Side-chain edits to a minibinder against an NlpC/P60 domain

The target was an NlpC/P60 domain-containing protein from a Planctomycetales bacterium, possibly a single domain of it, with this sequence: MDCVKETIETRYCRLNGPPGFGDLVLFCEPHGEVFHSAIYIADNVVFTKNGSTMLRPWMFMRLPEMADFYPRTRPIEVRFYRRY

The binder began as this 93-residue design: MSEEEKEEIQKQTIKGLQLVLEAAQSHLKNVRKSKNPKEKKKYIKKGKNLLKAAKAFLKKVFKEIDEEDVKYKEKLNELKKKLKKLIKDFKKI

The predicted pose of the binder on its target:
Amino acid sequence: MDCVKETIETRYCRLNGPPGFGDLVLFCEPHGEVFHSAIYIADNVVFTKNGSTMLRPWMFMRLPEMADFYPRTRPIEVRFYRRY
Amino acid sequence: MSEEEKEEIQKQTIKGLQLVLEAAQSHLKNVRKSKNPKEKKKYIKKGKNLLKAAKAFLKKVFKEIDEEDVKYKEKLNELKKKLKKLIKDFKKI
């Protein structure tokens, strides 16, 4: 069972416009599988667990920096969600 | 945890806090320059949200700090001072 996907579908509304403070940011593959998440703060600054280290510490990053962790040949879709 | 991993985490922590504080400072400048009350309110809100997030994160970092990492602690204290000044400045406006 995909508990992350089910939680998003039941508790969150996908945004068509820009995100705001506290919104969920998901990095998705073209077929919709989620592989990274963050909390939006402001100005494309997000708070996220960095997957580049084994400890995966929380840190602030800009969204383009997160995208740079992945091969440029992989298409990445960024989606925004807000809790009902 | 290896020393290299610890140093990388510390480096990214400092970088992230600097990023947030720089963004908040930019909004403070925009508030001071703006003649539009609606835009001023937007800049104030964004700046306060950035500082709120930075404050919460910095508090967690200090709770988990290795007191023997003197240079790291010194850099965090510099950022803490900048954070406190920015919070105070946003309250004045």
């Amino acid at each position: 069972m995909d508990c992350v996907k089910e939680t998003i579908e039941t508790r969150y509304c996908r945004l068509n416009g820009p995100p705001g403070f506290g919104d969920l940011v998901l990095f998705c593959e073209p077929h919709g599988e989620v592989f990274h998440s963050a909390i939006y703060i402001a100005d494309n600054v997000v708070f996220t667990k960095n997957g580049s280290t084994m400890l995966r510490p929380w840190m602030f990053m800009r969204l383009p920096e997160m995208a740079d962790f992945y091969p440029r040949t992989r298409p990445i879709e960024v989606r925004f969600y807000r809790r009902y | 945890m290896s020393e290299e991993e610890k140093e990388e985490i510390q480096k990214q922590t400092i970088k992230g806090l600097q990023l947030v504080l720089e963004a908040a400072q930019s909004h403070l400048k925009n508030v001071r320059k703006s003649k539009n009350p609606k835009e001023k309110k937007k800049y104030i809100k964004k700046g306060k949200n950035l500082l709120k997030a930075a404050k919460a994160f910095l508090k967690k970092v200090f709770k988990e700090i290795d007191e023997e990492d003197v240079k790291y602690k010194e850099k965090l204290n510099e950022l803490k001072k900048k954070l406190k000044k920015l919070i105070k400045d946003f309250k004045k406006i």

The site on the target was largely hydrophobic, with I41, A42, V45, F47, M59, F60 and M61 in strands and F21, L55, P57 and W58 in loops, alongside charged D43, R62 and E65. The binder met it mainly through helices 1 and 2. Nothing was measured in a lab: all structures and outcomes were computed. Each mutant was made from the best design so far, the incumbent, and compared with it.

When A23T/I44T was introduced, the predicted complex was tighter. In helix 1, alanine 23 had only grazed the target's D43 and R62, whereas threonine packed against D43 and hydrogen-bonded to R62. Binder position 44, in helix 2, made no lasting contact either way, so a small hydroxyl side chain suiting this charged patch was the likelier explanation, though it was not isolated. Both edits were kept.

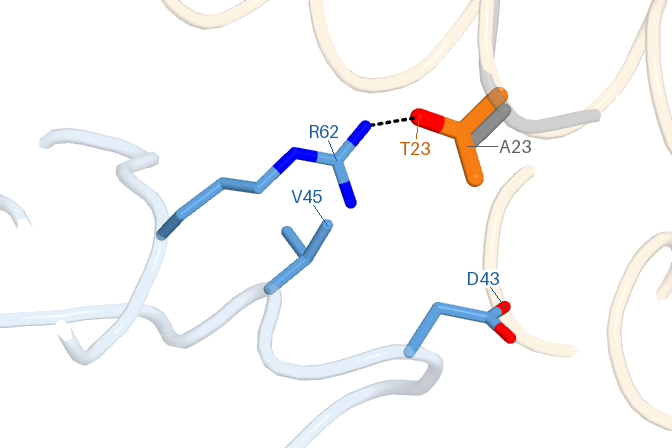
A23T beside target D43, V45 and R62, with the old side chain gray, the new one orange and target residues blue. The close-ups each come from a single predicted structure, whose polar contacts are dashed; the text counts only contacts that most of the models share.

T23Q/H27Y/N49I on the target: a large predicted impairment. Glutamine kept the hydrogen bond to target R62 but lost threonine's packing against D43. Tyrosine preserved histidine's contacts with target D43, and isoleucine still touched target F21. The binder's K46 shifted from target A42 to D43, and its L50 also left A42, suggesting that helix 2 had been unsettled.

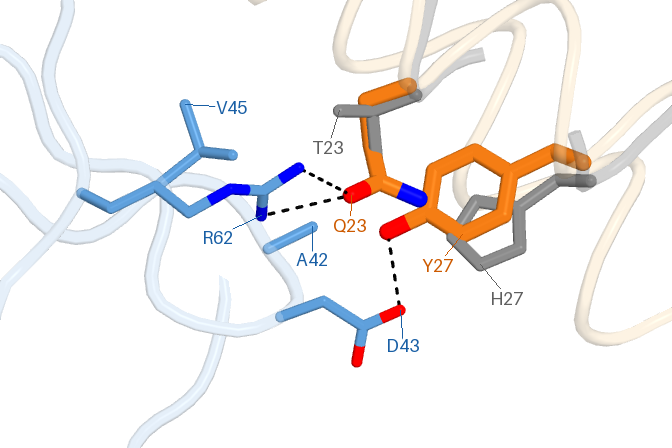
T23Q and H27Y with target A42, D43, V45 and R62.

The I9S/V20A/F57H mutant was expected to bind more tightly than the incumbent. The two smaller helix 1 residues still reached target P57 and F60, respectively. In helix 2, histidine retained phenylalanine's contacts with target F47, W58 and F60 and added a hydrogen bond to the W58 backbone, which a phenyl ring cannot supply. The binder's Q12, L17 and T23 gained packing, perhaps from a closer fit, although its K15 lost a salt bridge to target E65. All three edits were carried forward.

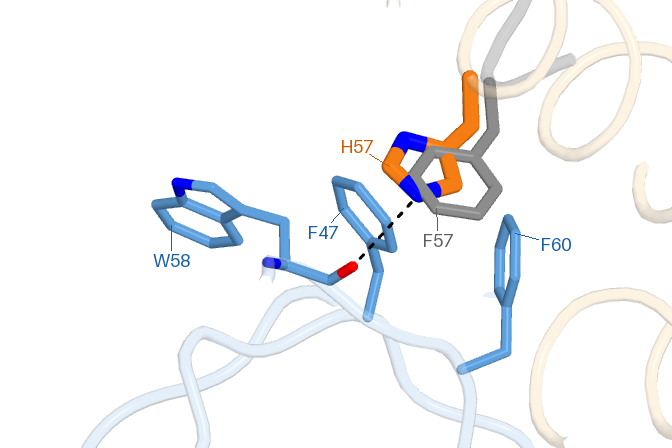
F57H with target F47, W58 and F60.

With Q12I/N49Y/A53F, the modelled complex was much weaker. Binder positions 12 and 49 kept their partners. Alanine 53, in helix 2, had sat against target I41 and F60; phenylalanine also reached F21 and F47, but the binder's L17 lost F60. The ring may have propped the surfaces apart despite touching more residues.

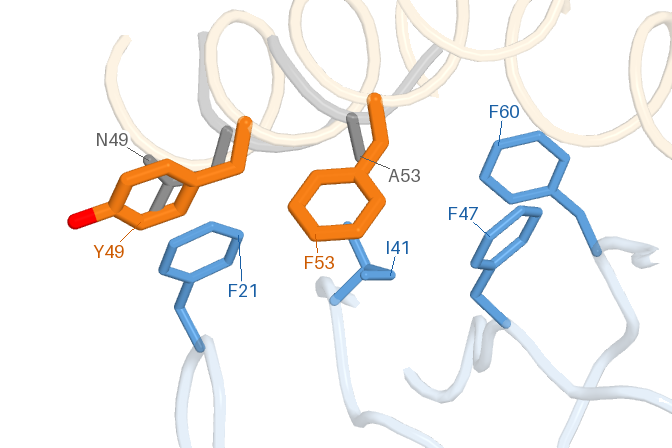
A53F and N49Y with target F21, I41, F47 and F60.

K6L/G16F/L19R: a probable severe impairment. No reliable bound structure emerged, so the new contacts were unknown. In the incumbent's helix 1, K6 had no stable contact, G16 skimmed target F60, and L19 lay against target V45, M61 and R62. A ring in glycine's narrow space, or a positive charge near R62, could have disrupted the fit.

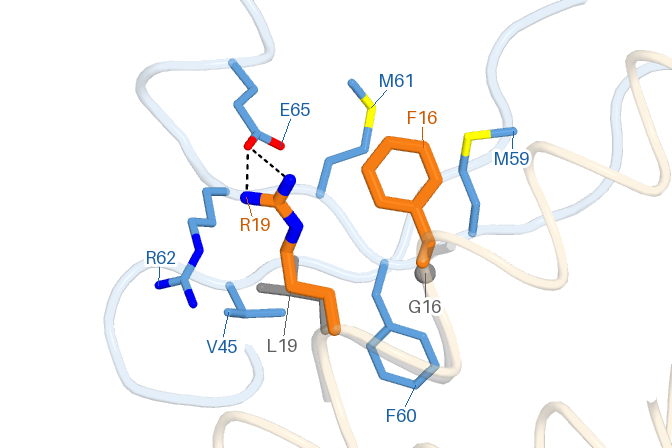
L19R and G16F with target V45, F60, M61 and R62.

The E5A/L19F/K46R mutant was predicted to bind far less tightly than the incumbent. It too could not be placed with confidence. The original residues had touched target L55, the V45/M61/R62 patch and A42, respectively. Phenylalanine may have been too bulky for leucine's place, but the other edits could not be excluded.

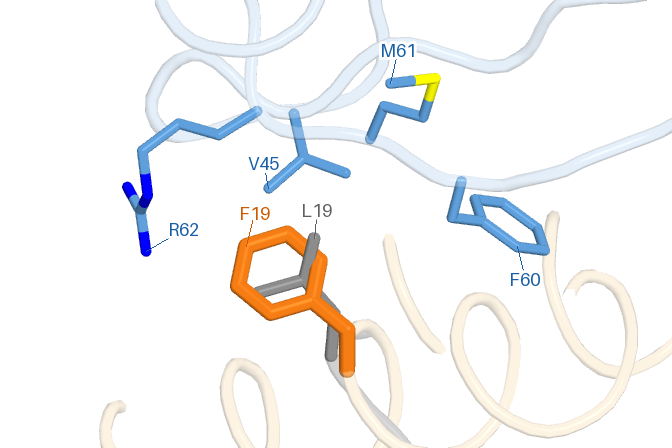
L19F with target V45, F60, M61 and R62.

When A20V/H27D/H57Y was introduced, predicted binding was about the same, and the incumbent stayed. Tyrosine reproduced histidine's aromatic packing and its bond to the target's W58 backbone, while valine still met target F60. Aspartate put a negative charge near target D43, and the binder's Q12 and L17 each lost a contact as its K46 gained D43. These effects were apparently small or offsetting.

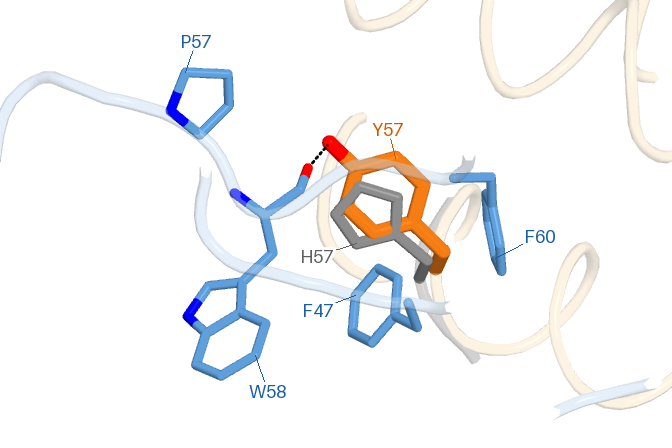
H57Y with target F47, P57, W58 and F60.

M1L/S9Y/H57N on the target: a large computed loss. Leucine at the binder's N terminus still touched target L55, and tyrosine reached target R56 as well as P57. Asparagine kept target F47 and F60 but lost both the packing and the backbone bond at W58, plausibly for lack of a ring's reach. The binder's T23 also lost target V45.

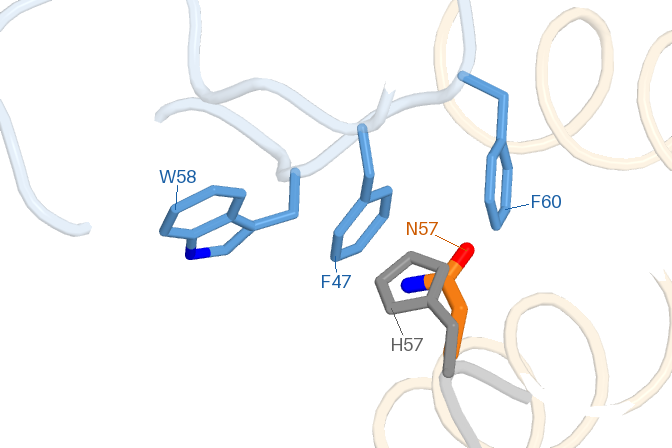
H57N with target F47, W58 and F60.

The L19V/H57V mutant was expected to bind much more weakly than the incumbent. It gave no trustworthy pose to inspect. Valine is shorter than the leucine that had spanned target V45, M61 and R62, and it offers neither histidine's ring nor its hydrogen bond to target W58, so both helices may have lost their footing.

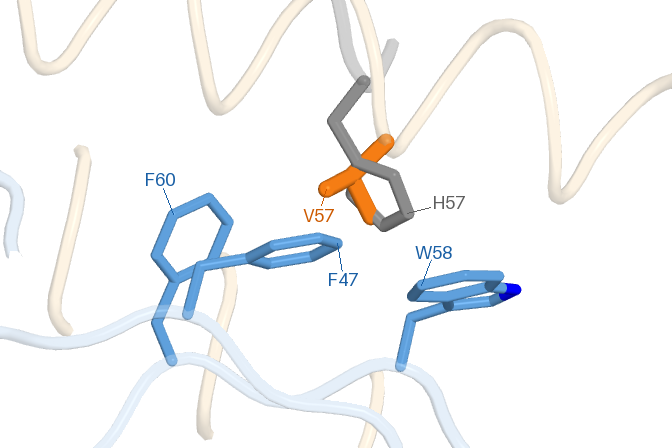
H57V with target F47, W58 and F60.

With A20R/N49R, the predicted complex was far weaker, and its geometry was uncertain. The binder's A20 had rested on target F60 and its N49 on target F21. Long, charged side chains probably suited these hydrophobic spots poorly, especially where only a methyl group had been.

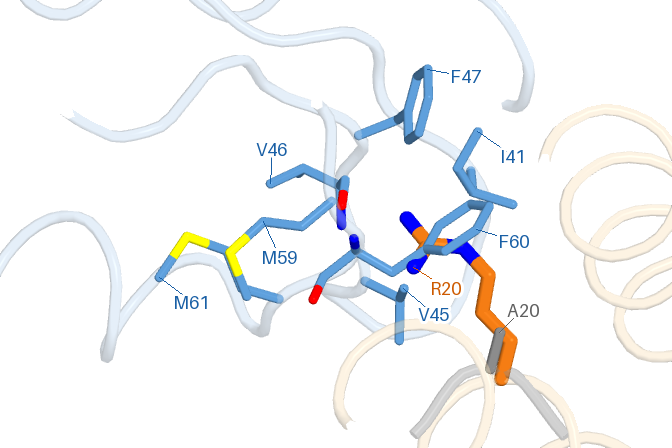
A20R, overlaid on the earlier design's pose, with target I41, V45, F47 and F60.

L19V/T23D/H57S: a probable major impairment. Valine held only target R62, giving up V45 and M61. Aspartate formed a salt bridge with target R62 but lost threonine's packing and sat near the like-charged D43. Serine lost target W58 altogether, and the binder's Q12 left target P57. A restored salt bridge from binder K15 to target E65 evidently did not compensate.

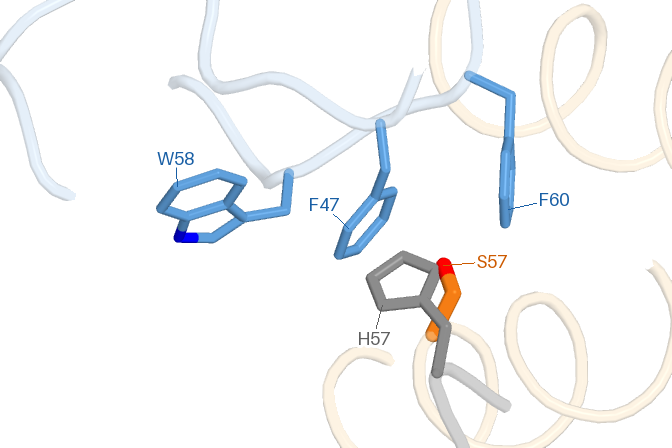
H57S with target F47, W58 and F60.

The N49M/A53W mutant was predicted to bind far less tightly than the incumbent. Methionine kept the contact with target F21, while tryptophan spread beyond target I41 and F60 to F21, I39 and F47. The contacts alone did not explain the loss. As with phenylalanine, crowding at binder position 53 was plausible, though position 49 changed both times.

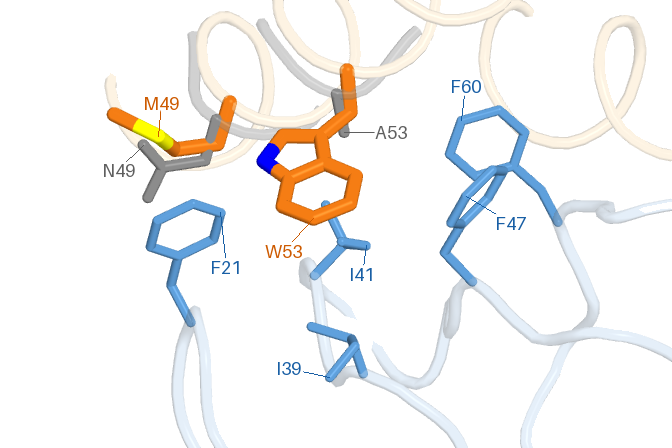
A53W and N49M with target F21, I39, I41, F47 and F60.

When Q12M/H27N/P37K was introduced, the modelled complex was tighter. Methionine met the same target residues as glutamine, P57 and M59, arguably a better match for their nonpolar surfaces. Asparagine hydrogen-bonded to target D43 where histidine had only packed in the incumbent, and the binder's K46 gained contact with D43 too. Position 37, in helix 2, had no steady target contact before or after. All three edits were kept, their separate shares unknown.

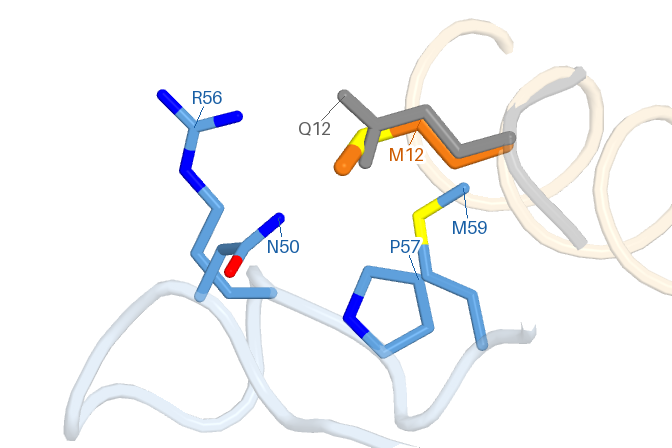
Q12M with target N50, R56, P57 and M59.

K11Q/L19I/N49H on the target: a probable wash, and not adopted. Isoleucine kept target V45 and R62 but not M61, histidine took over asparagine's contact with target F21, and binder position 11 stayed out of the interface. The binder's S9 lost target P57 with little net effect.

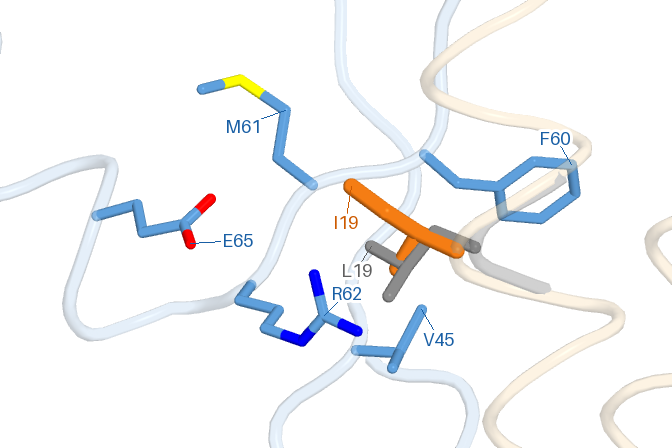
L19I with target V45, F60, M61, R62 and E65.

The L19I/Q25E mutant was expected to bind about as well as the incumbent, which stayed. Isoleucine again dropped target M61, and position 25 in helix 1 had no lasting contact as either residue. A new salt bridge between binder E22 and target R62 brought no evident net benefit.

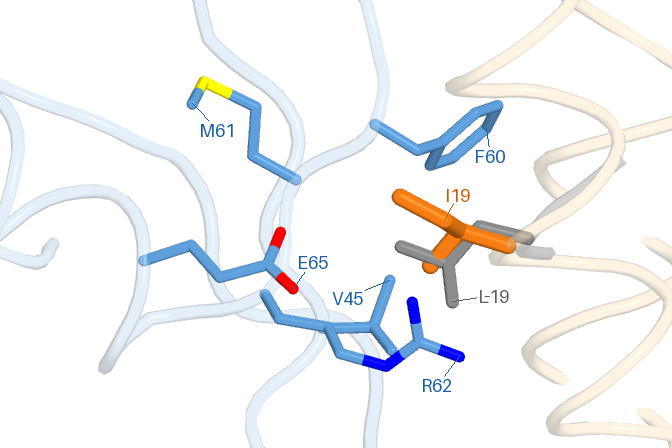
L19I beside target V45, M61, R62 and E65.

With T13I/L19I, predicted binding was essentially unchanged, and neither edit was kept. In helix 1, isoleucine 13 settled against target P57, which threonine had only brushed. Against that gain, binder position 19 lost target M61, and binder H57 stopped packing against target W58.

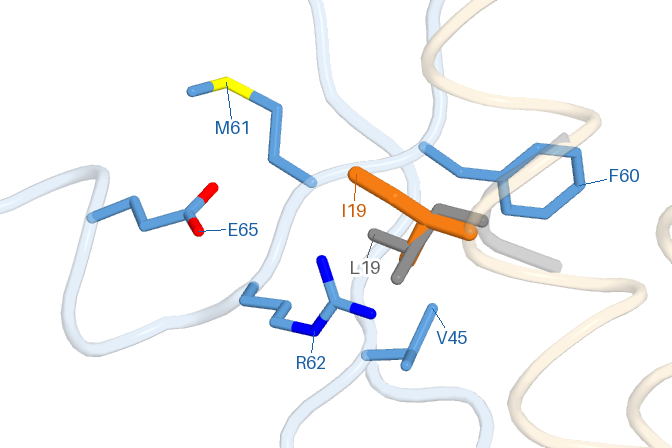
L19I among target V45, F60, M61 and R62.

L19I/N49H: another probable wash that left the incumbent in place. Isoleucine held target V45 and R62 without M61, and histidine held target F21. The binder's M12 gained target R56, and its E22 paired with target R62. Isoleucine, being leucine's size, seemed an adequate substitute.

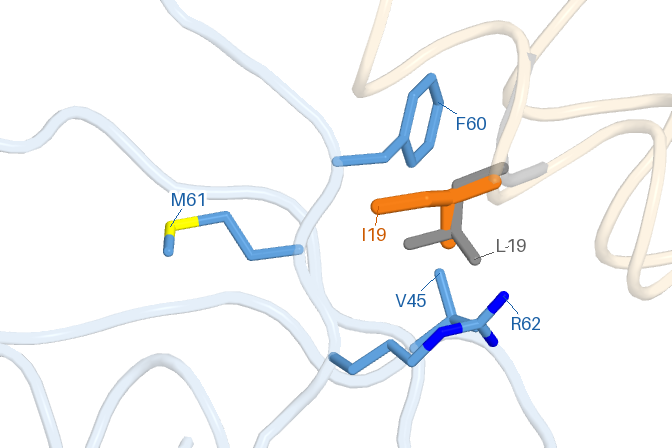
L19I next to target V45, F60, M61 and R62.

The best design overall combined I9S/Q12M/V20A/A23T/H27N/P37K/I44T/F57H. It had a confidently modelled interface and was predicted to bind far better than the start. Its sequence was: MSEEEKEESQKMTIKGLQLALETAQSNLKNVRKSKNKKEKKKYTKKGKNLLKAAKAHLKKVFKEIDEEDVKYKEKLNELKKKLKKLIKDFKKI

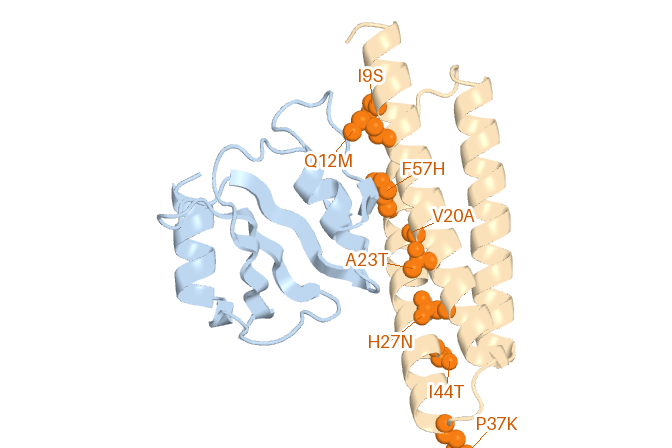
The final complex, with the target pale blue, the binder pale orange and side chains that differ from the start as orange spheres.

For this target, the predictions favored a close fit over the hydrophobic strands: small residues at binder positions 16, 20 and 53 near target F60, and leucine or isoleucine at 19 against target V45 and R62. The binder's L17 and L50 also contributed packing but were never varied. At binder position 57 they favored a ring able to hydrogen-bond to the target's W58 backbone, histidine or apparently tyrosine. Threonine at 23 and asparagine at 27 suited the target's D43/R62 patch, while serine at 9 and methionine at 12 suited the area around target P57 and M59.

The predictions disfavored mutants with aromatic bulk at binder positions 16, 19 or 53, arginine at 19 or 20, valine at 19, glutamine or aspartate at 23, or no ring at 57. Because the edits came in groups, each of these preferences remained an inference.